# Shaping a minibinder against a plasmid maintenance system killer

The surface covered by this binder was a largely helical patch on a plasmid maintenance system killer protein from Chloroflexota, possibly one domain of it. The patch mixed hydrophobic, polar and acidic side chains with accessible backbone.

Target sequence: MDVAFRSRRLQQRYERSAEATRSWGPDVGRRYIQRVESLFGADRIQDLYQVRAFDLHPLTGDRAGQYAMRLTGQMRLILTIDGDRNVTVEEVTDYHA

Starting binder, 72 residues: VLESLRRPGEIYRAMRRAAGSEDTDRAVAEIAAEIKKDPELQEHARRLIEAFGIDPDEPDSLRKLAAKLRAQ

Predicted structure:
Amino acid sequence: MDVAFRSRRLQQRYERSAEATRSWGPDVGRRYIQRVESLFGADRIQDLYQVRAFDLHPLTGDRAGQYAMRLTGQMRLILTIDGDRNVTVEEVTDYHA
Amino acid sequence: VLESLRRPGEIYRAMRRAAGSEDTDRAVAEIAAEIKKDPELQEHARRLIEAFGIDPDEPDSLRKLAAKLRAQ
């Protein structure tokens, strides 16, 4: 798929594991790299819905038009999706009730 | 053809396909052989293996990666 990043910093955290670790610690940093690799490696967005561990789903309310993918129990990768082959990495955020 | 392995996500993609194949060990060995031919692919594979918490210097690191991807 075509993957874009909201910011240069998000791209650097993918490209350099030390930057991801500095930003979010080793566990979230590794999961971020794993998830972004899976975005690049997927043919179509529907392939990502089939991975239960990702729990990919649309968001509502103030985040309508965004999607969440699970990194850890508390941490999510926020995406925007255009068509079936274009995805933008928007942010990593704490998911709370 | 594995020429596209240099592109982002392509080693991951190849490894997921290998993890889902009937003969995982053979498929992983083919990917490992292509990685050995190219120092740039070796660096990309190392980074990916480390992201899954695996020691990239272990002889079975790619087989362990395939196992983690299968469990996903």

All structures and outcomes here were computed, and none was tested by experiment.

At the start, the binder's loop residues P8 and G9 met target F40 and E37. From binder helix 2, Y12 rested against target E37 and S38, while R13 reached G41 and D43. Binder helix 4 supplied R47, L48, A51 and F52, which together covered target Y14, I33, Q34 and E37. Each variant was made from the template, the best design up to that point, and compared with it.

## 1. R47H and F52E

Carrying R47H and F52E, the binder was predicted to engage the target far less readily. In helix 4, R47 had formed a salt bridge with target E37 and a hydrogen bond to the backbone of Y14, while F52 had leaned on Q34. The variant could not be placed reliably on the target. Histidine is shorter than arginine and mostly neutral, and glutamate replaces a ring with a charge, so either swap could have been responsible. Neither was kept.

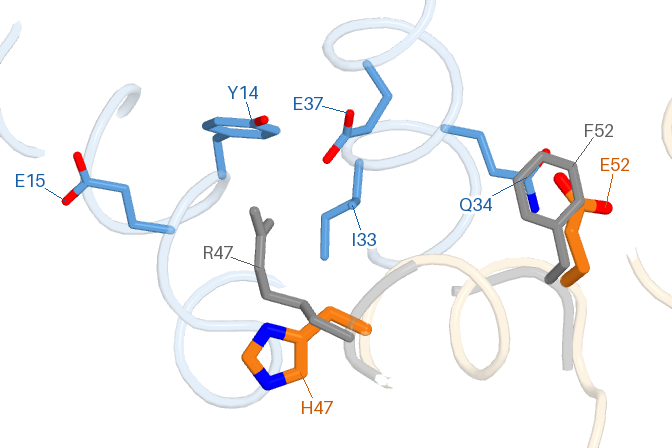
R47H and F52E overlaid on the template's pose near target Y14, Q34 and E37, with old side chains gray, new ones orange and target residues blue. In every panel, a dashed line is a polar contact in that particular model; the description keeps to bonds found in a majority of the models.

## 2. G9M

The complex bearing G9M was expected to be much looser than the template's. The backbone of binder G9 had hydrogen-bonded to target E37, and with methionine no dependable binding position emerged. Glycine takes little room and permits bends that other residues resist, so methionine may have crowded the target or reshaped the loop. G9 stayed.

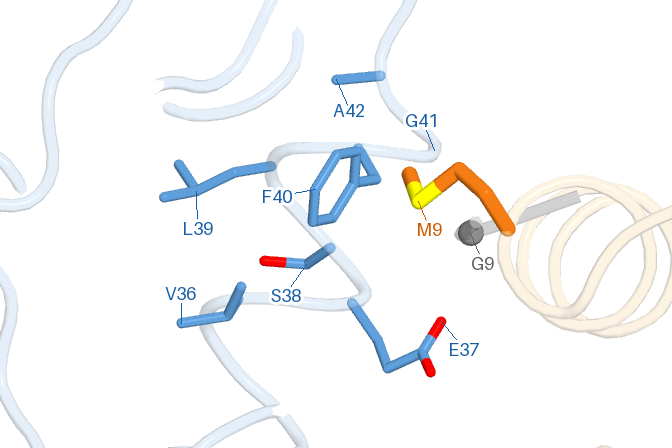
G9M overlaid on the template's pose beside target E37, S38, F40 and G41.

## 3. P8V

P8V was predicted to reduce affinity sharply. Binder P8 had lain against the ring of target F40, whereas the valine variant's placement was uncertain. Valine is also small and hydrophobic, which suggests that proline offered something more, perhaps a stiffer loop or a ring that fitted the aromatic face. The swap was dropped.

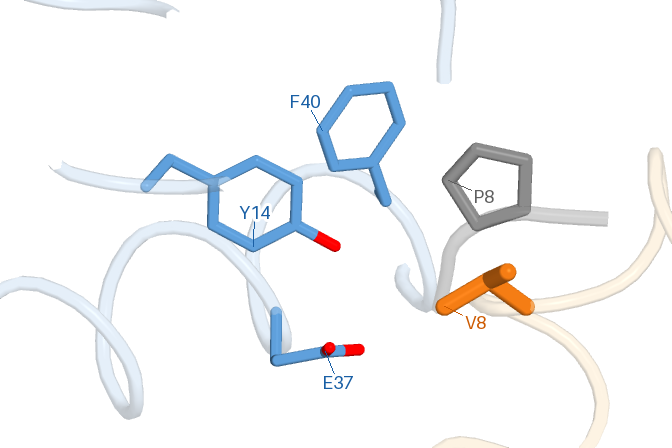
P8V overlaid on the template's pose, with target Y14, E37 and F40.

## 4. R47P

In the prediction, R47P appeared strongly unfavorable to binding. No credible arrangement replaced the arginine's links to target E37 and Y14. Proline can supply neither link and also tends to disrupt a helix. Both replacements of R47 had removed a long, positive hydrogen-bond donor, a plausible shared cause, although damage to helix 4 could also explain this one. The template kept R47.

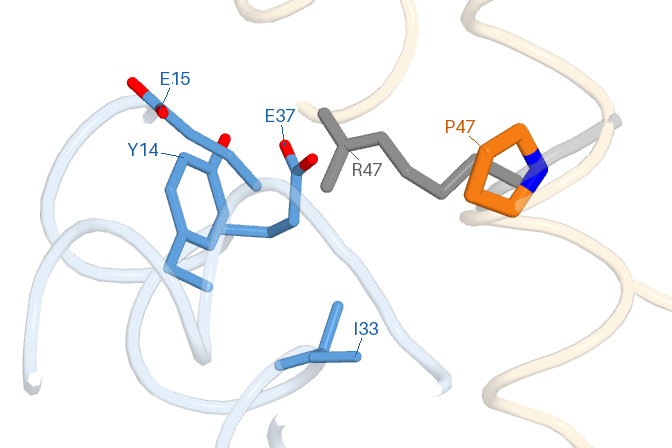
R47P overlaid on the template's pose near target Y14, E15, I33 and E37.

## 5. A51E and F52K

With A51E and F52K, the modelled binder took to the target far less readily. Binder A51 had nestled against target I33 and hydrogen-bonded through its backbone to Q34, which F52 also touched. The variant found no convincing position. Long, charged side chains probably suited this close-fitting stretch of helix 4 poorly, but their separate effects were unknown. Both were discarded.

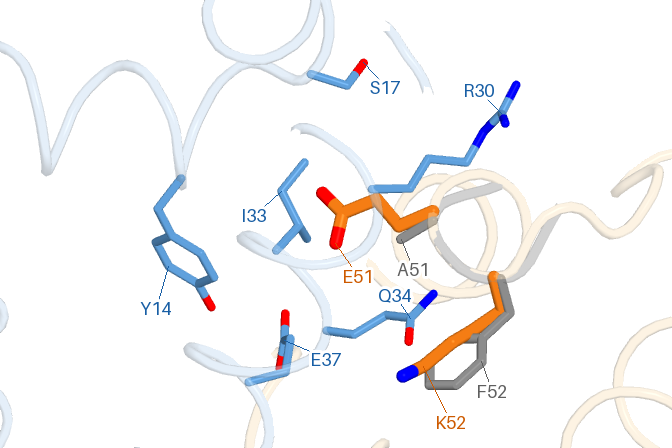
A51E and F52K overlaid on the template's pose near target R30, I33 and Q34.

## 6. R17Y

The predicted complex with R17Y was about as tight as the template's. Binder R17, in helix 2, had made no lasting contact, and the tyrosine only grazed target D43. Elsewhere, the binder's terminal Q72 came to rest against target V51, with no evident overall benefit. Position 17 seemed peripheral enough to accept quite different chemistry, and the template was unchanged.

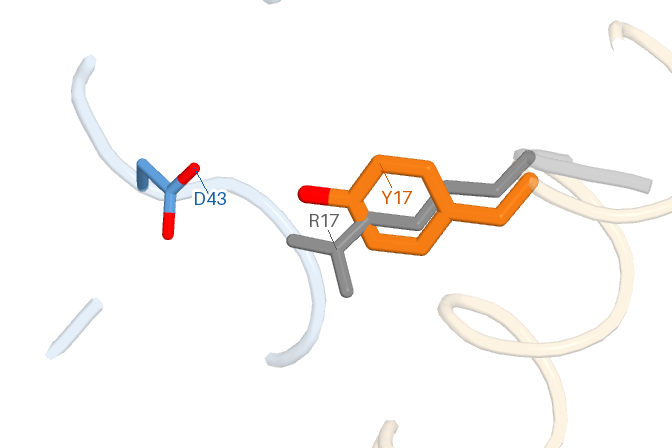
R17Y with target D43.

## 7. F52L

Relative to the template, F52L was predicted to weaken affinity greatly. The contact between binder F52 and target Q34 gave way to a complex with no well-defined arrangement. This swap isolated position 52 and showed that hydrophobicity alone was insufficient. Leucine, glutamate and lysine all lack a broad, flat ring, which may be what fitted against the glutamine. F52 remained.

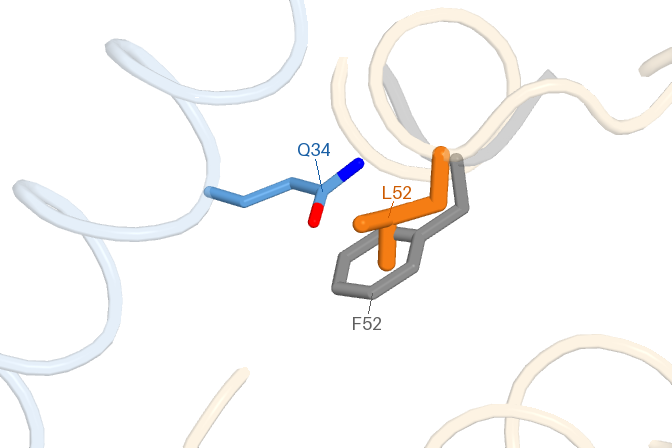
F52L overlaid on the template's pose beside target Q34.

## 8. R13K

R13K seemed favorable to binding in the prediction. Like the arginine before it, binder K13 lay against target G41 and formed a salt bridge with D43 in a target loop. Lysine preserves the positive charge on a less bulky tip, which might have fitted better, although the unchanged contacts did not explain the gain. This variant became the template.

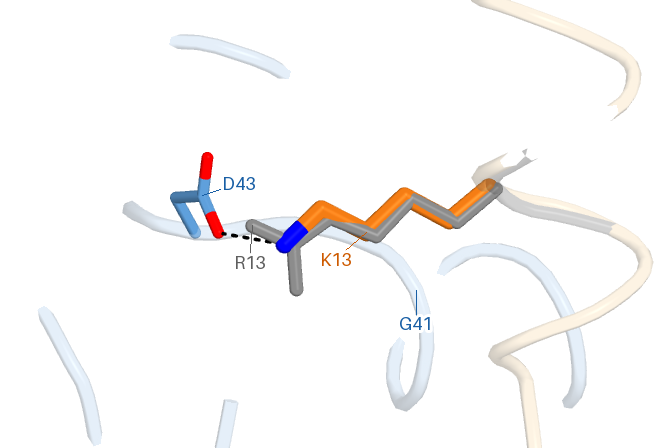
R13K with target G41 and D43.

## 9. L69I

Given L69I, the binder was expected to bind more readily. Neither leucine nor isoleucine at this helix 5 position touched the target consistently. However, nearby binder Q72 gained a hydrogen bond from its backbone to that of target A53. Isoleucine branches closer to the main chain and may have repositioned the binder's tail. L69I joined R13K in the template.

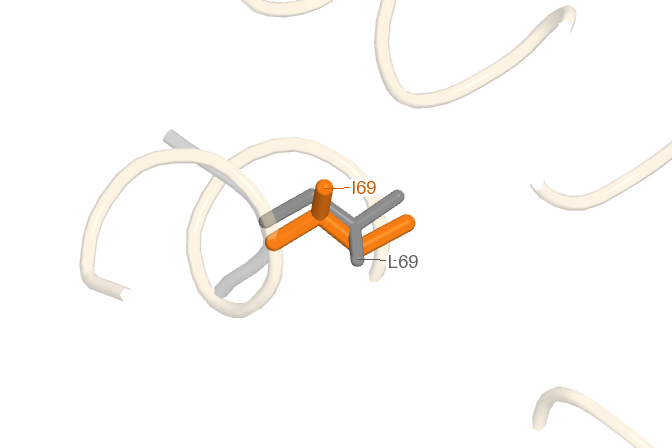
L69I, with no target residue close enough to be drawn.

## 10. E50K and Q72R

The complex carrying E50K and Q72R was predicted to be far looser. Binder E50, in helix 4, had just brushed target R30, while Q72 had touched A53 and F54 alongside its backbone bond. The variant's position could not be established. Both swaps added positive charge, and lysine near R30 might have been repelled, but neither was tried alone. Both were set aside.

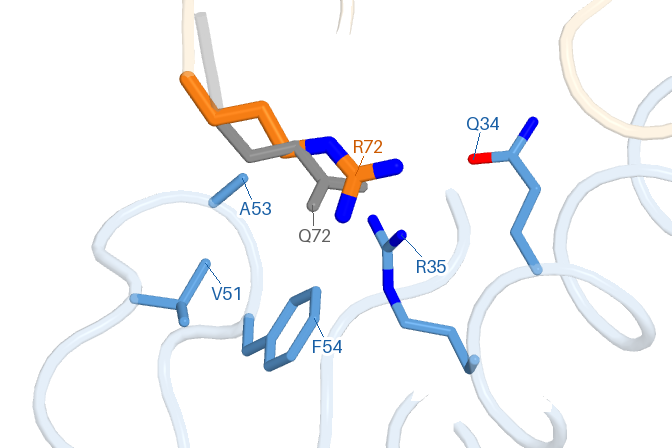
Q72R overlaid on the template's pose near target R35, A53 and F54.

## 11. Q72E

Q72E was computed to lower affinity substantially. Binder E72 still touched target F54 but lost both the backbone hydrogen bond and the close contact with A53. Glutamate is nearly the same shape as glutamine, so its negative charge was the likelier cause, perhaps being costly to hold beside these nonpolar residues. The template retained Q72.

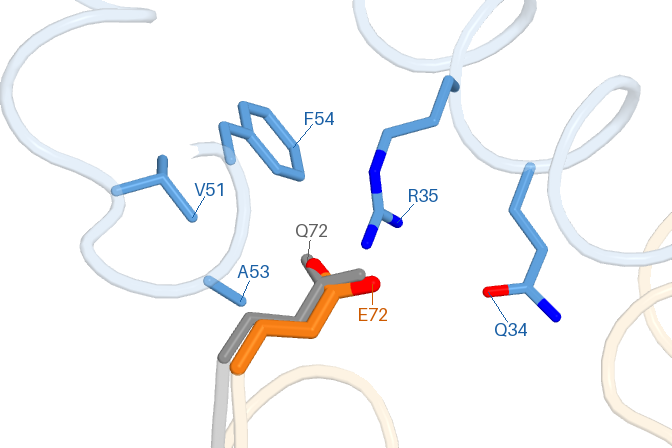
Q72E with target Q34, R35, V51, A53 and F54.

## 12. K13R and A51E

Together, K13R and A51E looked highly unfavorable to predicted binding. Binder K13 had met target G41 and D43, and A51 had met I33 and Q34, but the variant could not be docked with any certainty. Arginine at 13 had supported those same contacts in the starting design, so suspicion fell mainly on a large, charged glutamate beside I33. A51E was never isolated, however. Neither swap was carried forward.

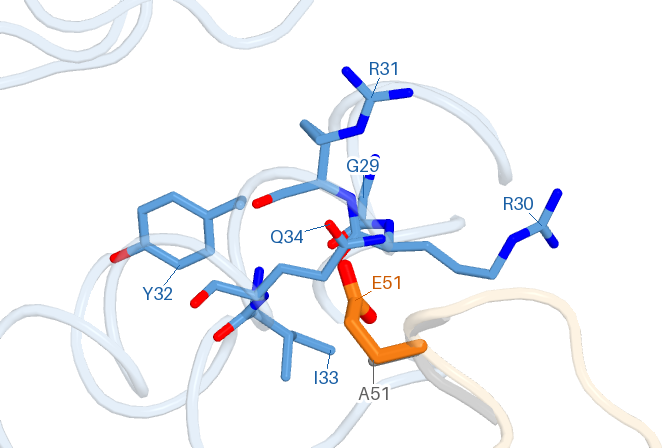
A51E overlaid on the template's pose near target R30, I33 and Q34.

## 13. V1S and H44R

Bearing V1S and H44R, the binder was predicted to associate with the target more readily. Neither its first residue nor position 44 in helix 4 made persistent contact, before or after, so contacts offered no explanation. Serine suits an exposed chain end and arginine generally favors helices, so the benefit may have arisen within the binder. The pair entered the template, with the credit undivided.

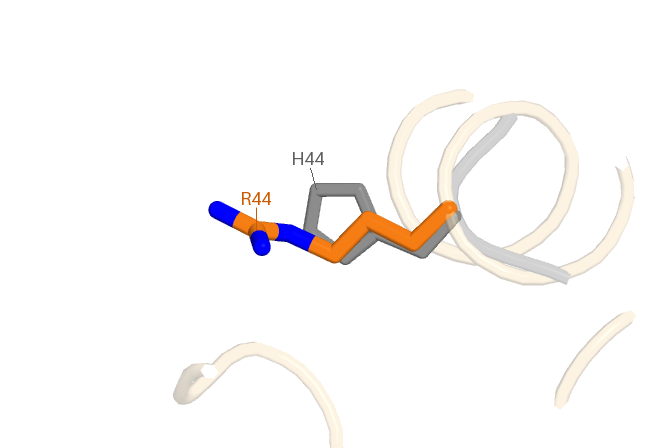
H44R, with no target residue near enough to be shown.

## 14. A29R

The modelled complex with A29R was likely no different in strength from the template's. Position 29 lay in binder helix 3, and neither residue there held any regular contact with the target. The long, charged side chain was presumably accommodated away from the interface. The swap was not adopted.

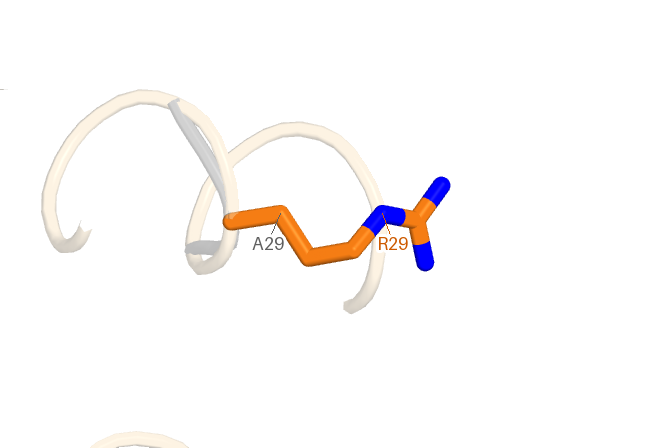
A29R, with no target residue within drawing range.

## 15. Q72E in the updated template

Against the template that now included S1 and R44, Q72E was predicted to reduce affinity. This time binder E72 preserved the backbone bond to target A53 and the contact with F54, and added a salt bridge with R35. Loss of the backbone bond therefore could not be the whole explanation for glutamate's cost. The new charge pair may not have repaid the price of partly shielding a carboxylate from water. Q72 stayed.

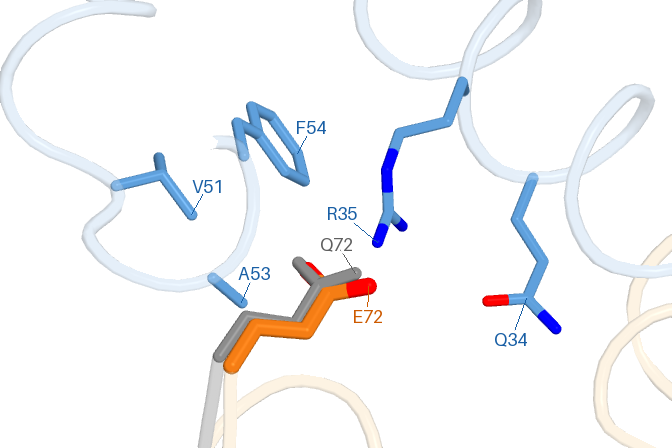
Q72E with target R35, A53 and F54.

## 16. D25E and Q72E

The combination of D25E and Q72E appeared unfavorable to computed binding. Position 25, in binder helix 3, stayed clear of steady contact with either acid. E72 kept the links to target A53 and F54, without a salt bridge to R35. The contacts did not explain the decline, but it resembled that of Q72E alone, giving no sign that D25E compensated. Both swaps were dropped.

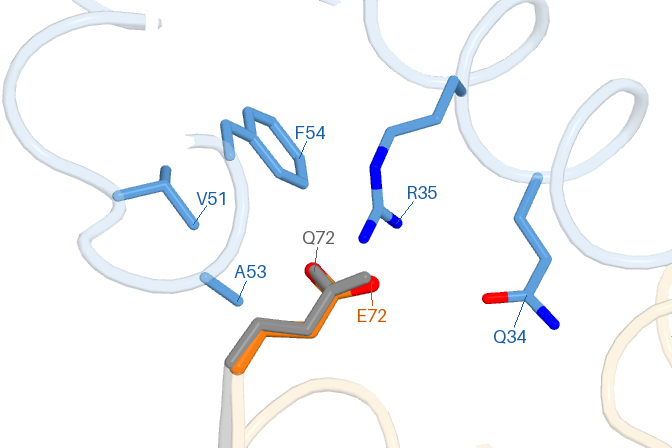
Q72E near target Q34, R35, V51, A53 and F54.

## 17. E3S

With E3S, the binder was predicted to bind about as before. Neither glutamate nor serine at this helix 1 position had a sustained contact with the target, which probably explained why losing the charge mattered little. The template kept E3.

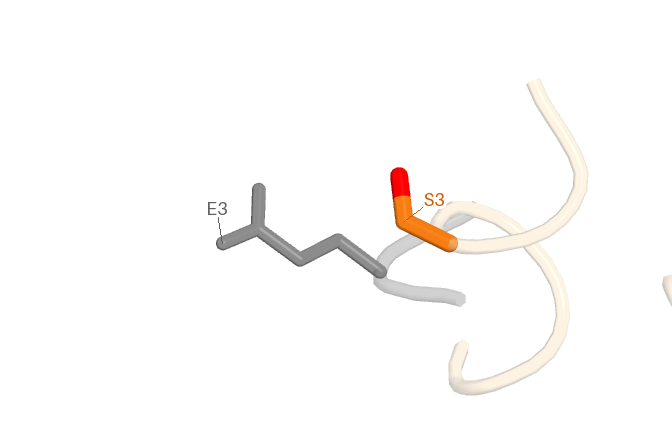
E3S, with no target residue close enough to appear.

## The resulting design

The best design was variant 13, carrying V1S, R13K, H44R and L69I. It was predicted to bind far better than the starting binder, with a confidently modelled interface. The original contacts persisted, R47 also lay against target Y14, and Q72 engaged target A53 and F54.

Final binder: SLESLRRPGEIYKAMRRAAGSEDTDRAVAEIAAEIKKDPELQERARRLIEAFGIDPDEPDSLRKLAAKIRAQ

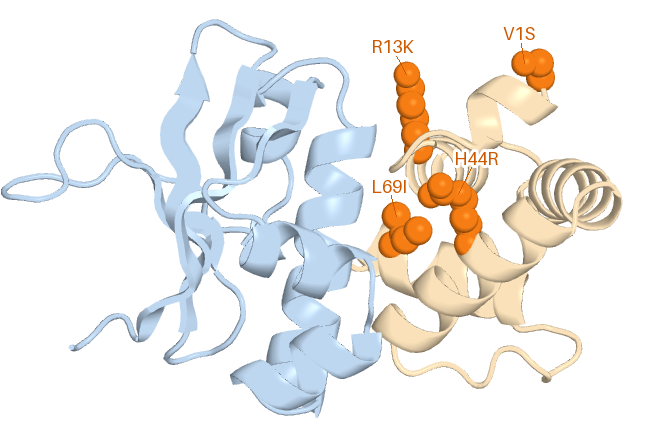
The whole final complex, with the target pale blue, the binder pale orange and side chains that differ from the start as orange spheres.

## What this target wants from a binder

The predictions favored a close fit around the target helix bearing I33, Q34 and E37. On the binder, that meant a long, positive arginine at 47 for target E37 and Y14, an aromatic ring at 52 for Q34, and probably a small residue at 51 for I33. The loop did best with proline at 8 against target F40 and glycine at 9 beside E37. Binder Y12 and L48 also covered E37, but were never varied.

Toward the edges, the predictions preferred lysine to arginine at binder position 13, opposite target D43, and neutral glutamine at 72, beside A53 and F54. Away from direct contact, they favored isoleucine at 69 and the pairing of S1 with R44.

They argued against bulk at binder position 9, against replacing P8, R47 or F52 even with a seemingly similar residue, and, less certainly, against a large charged side chain at 51. They also disfavored glutamate at 72, even when it formed a new salt bridge with the target.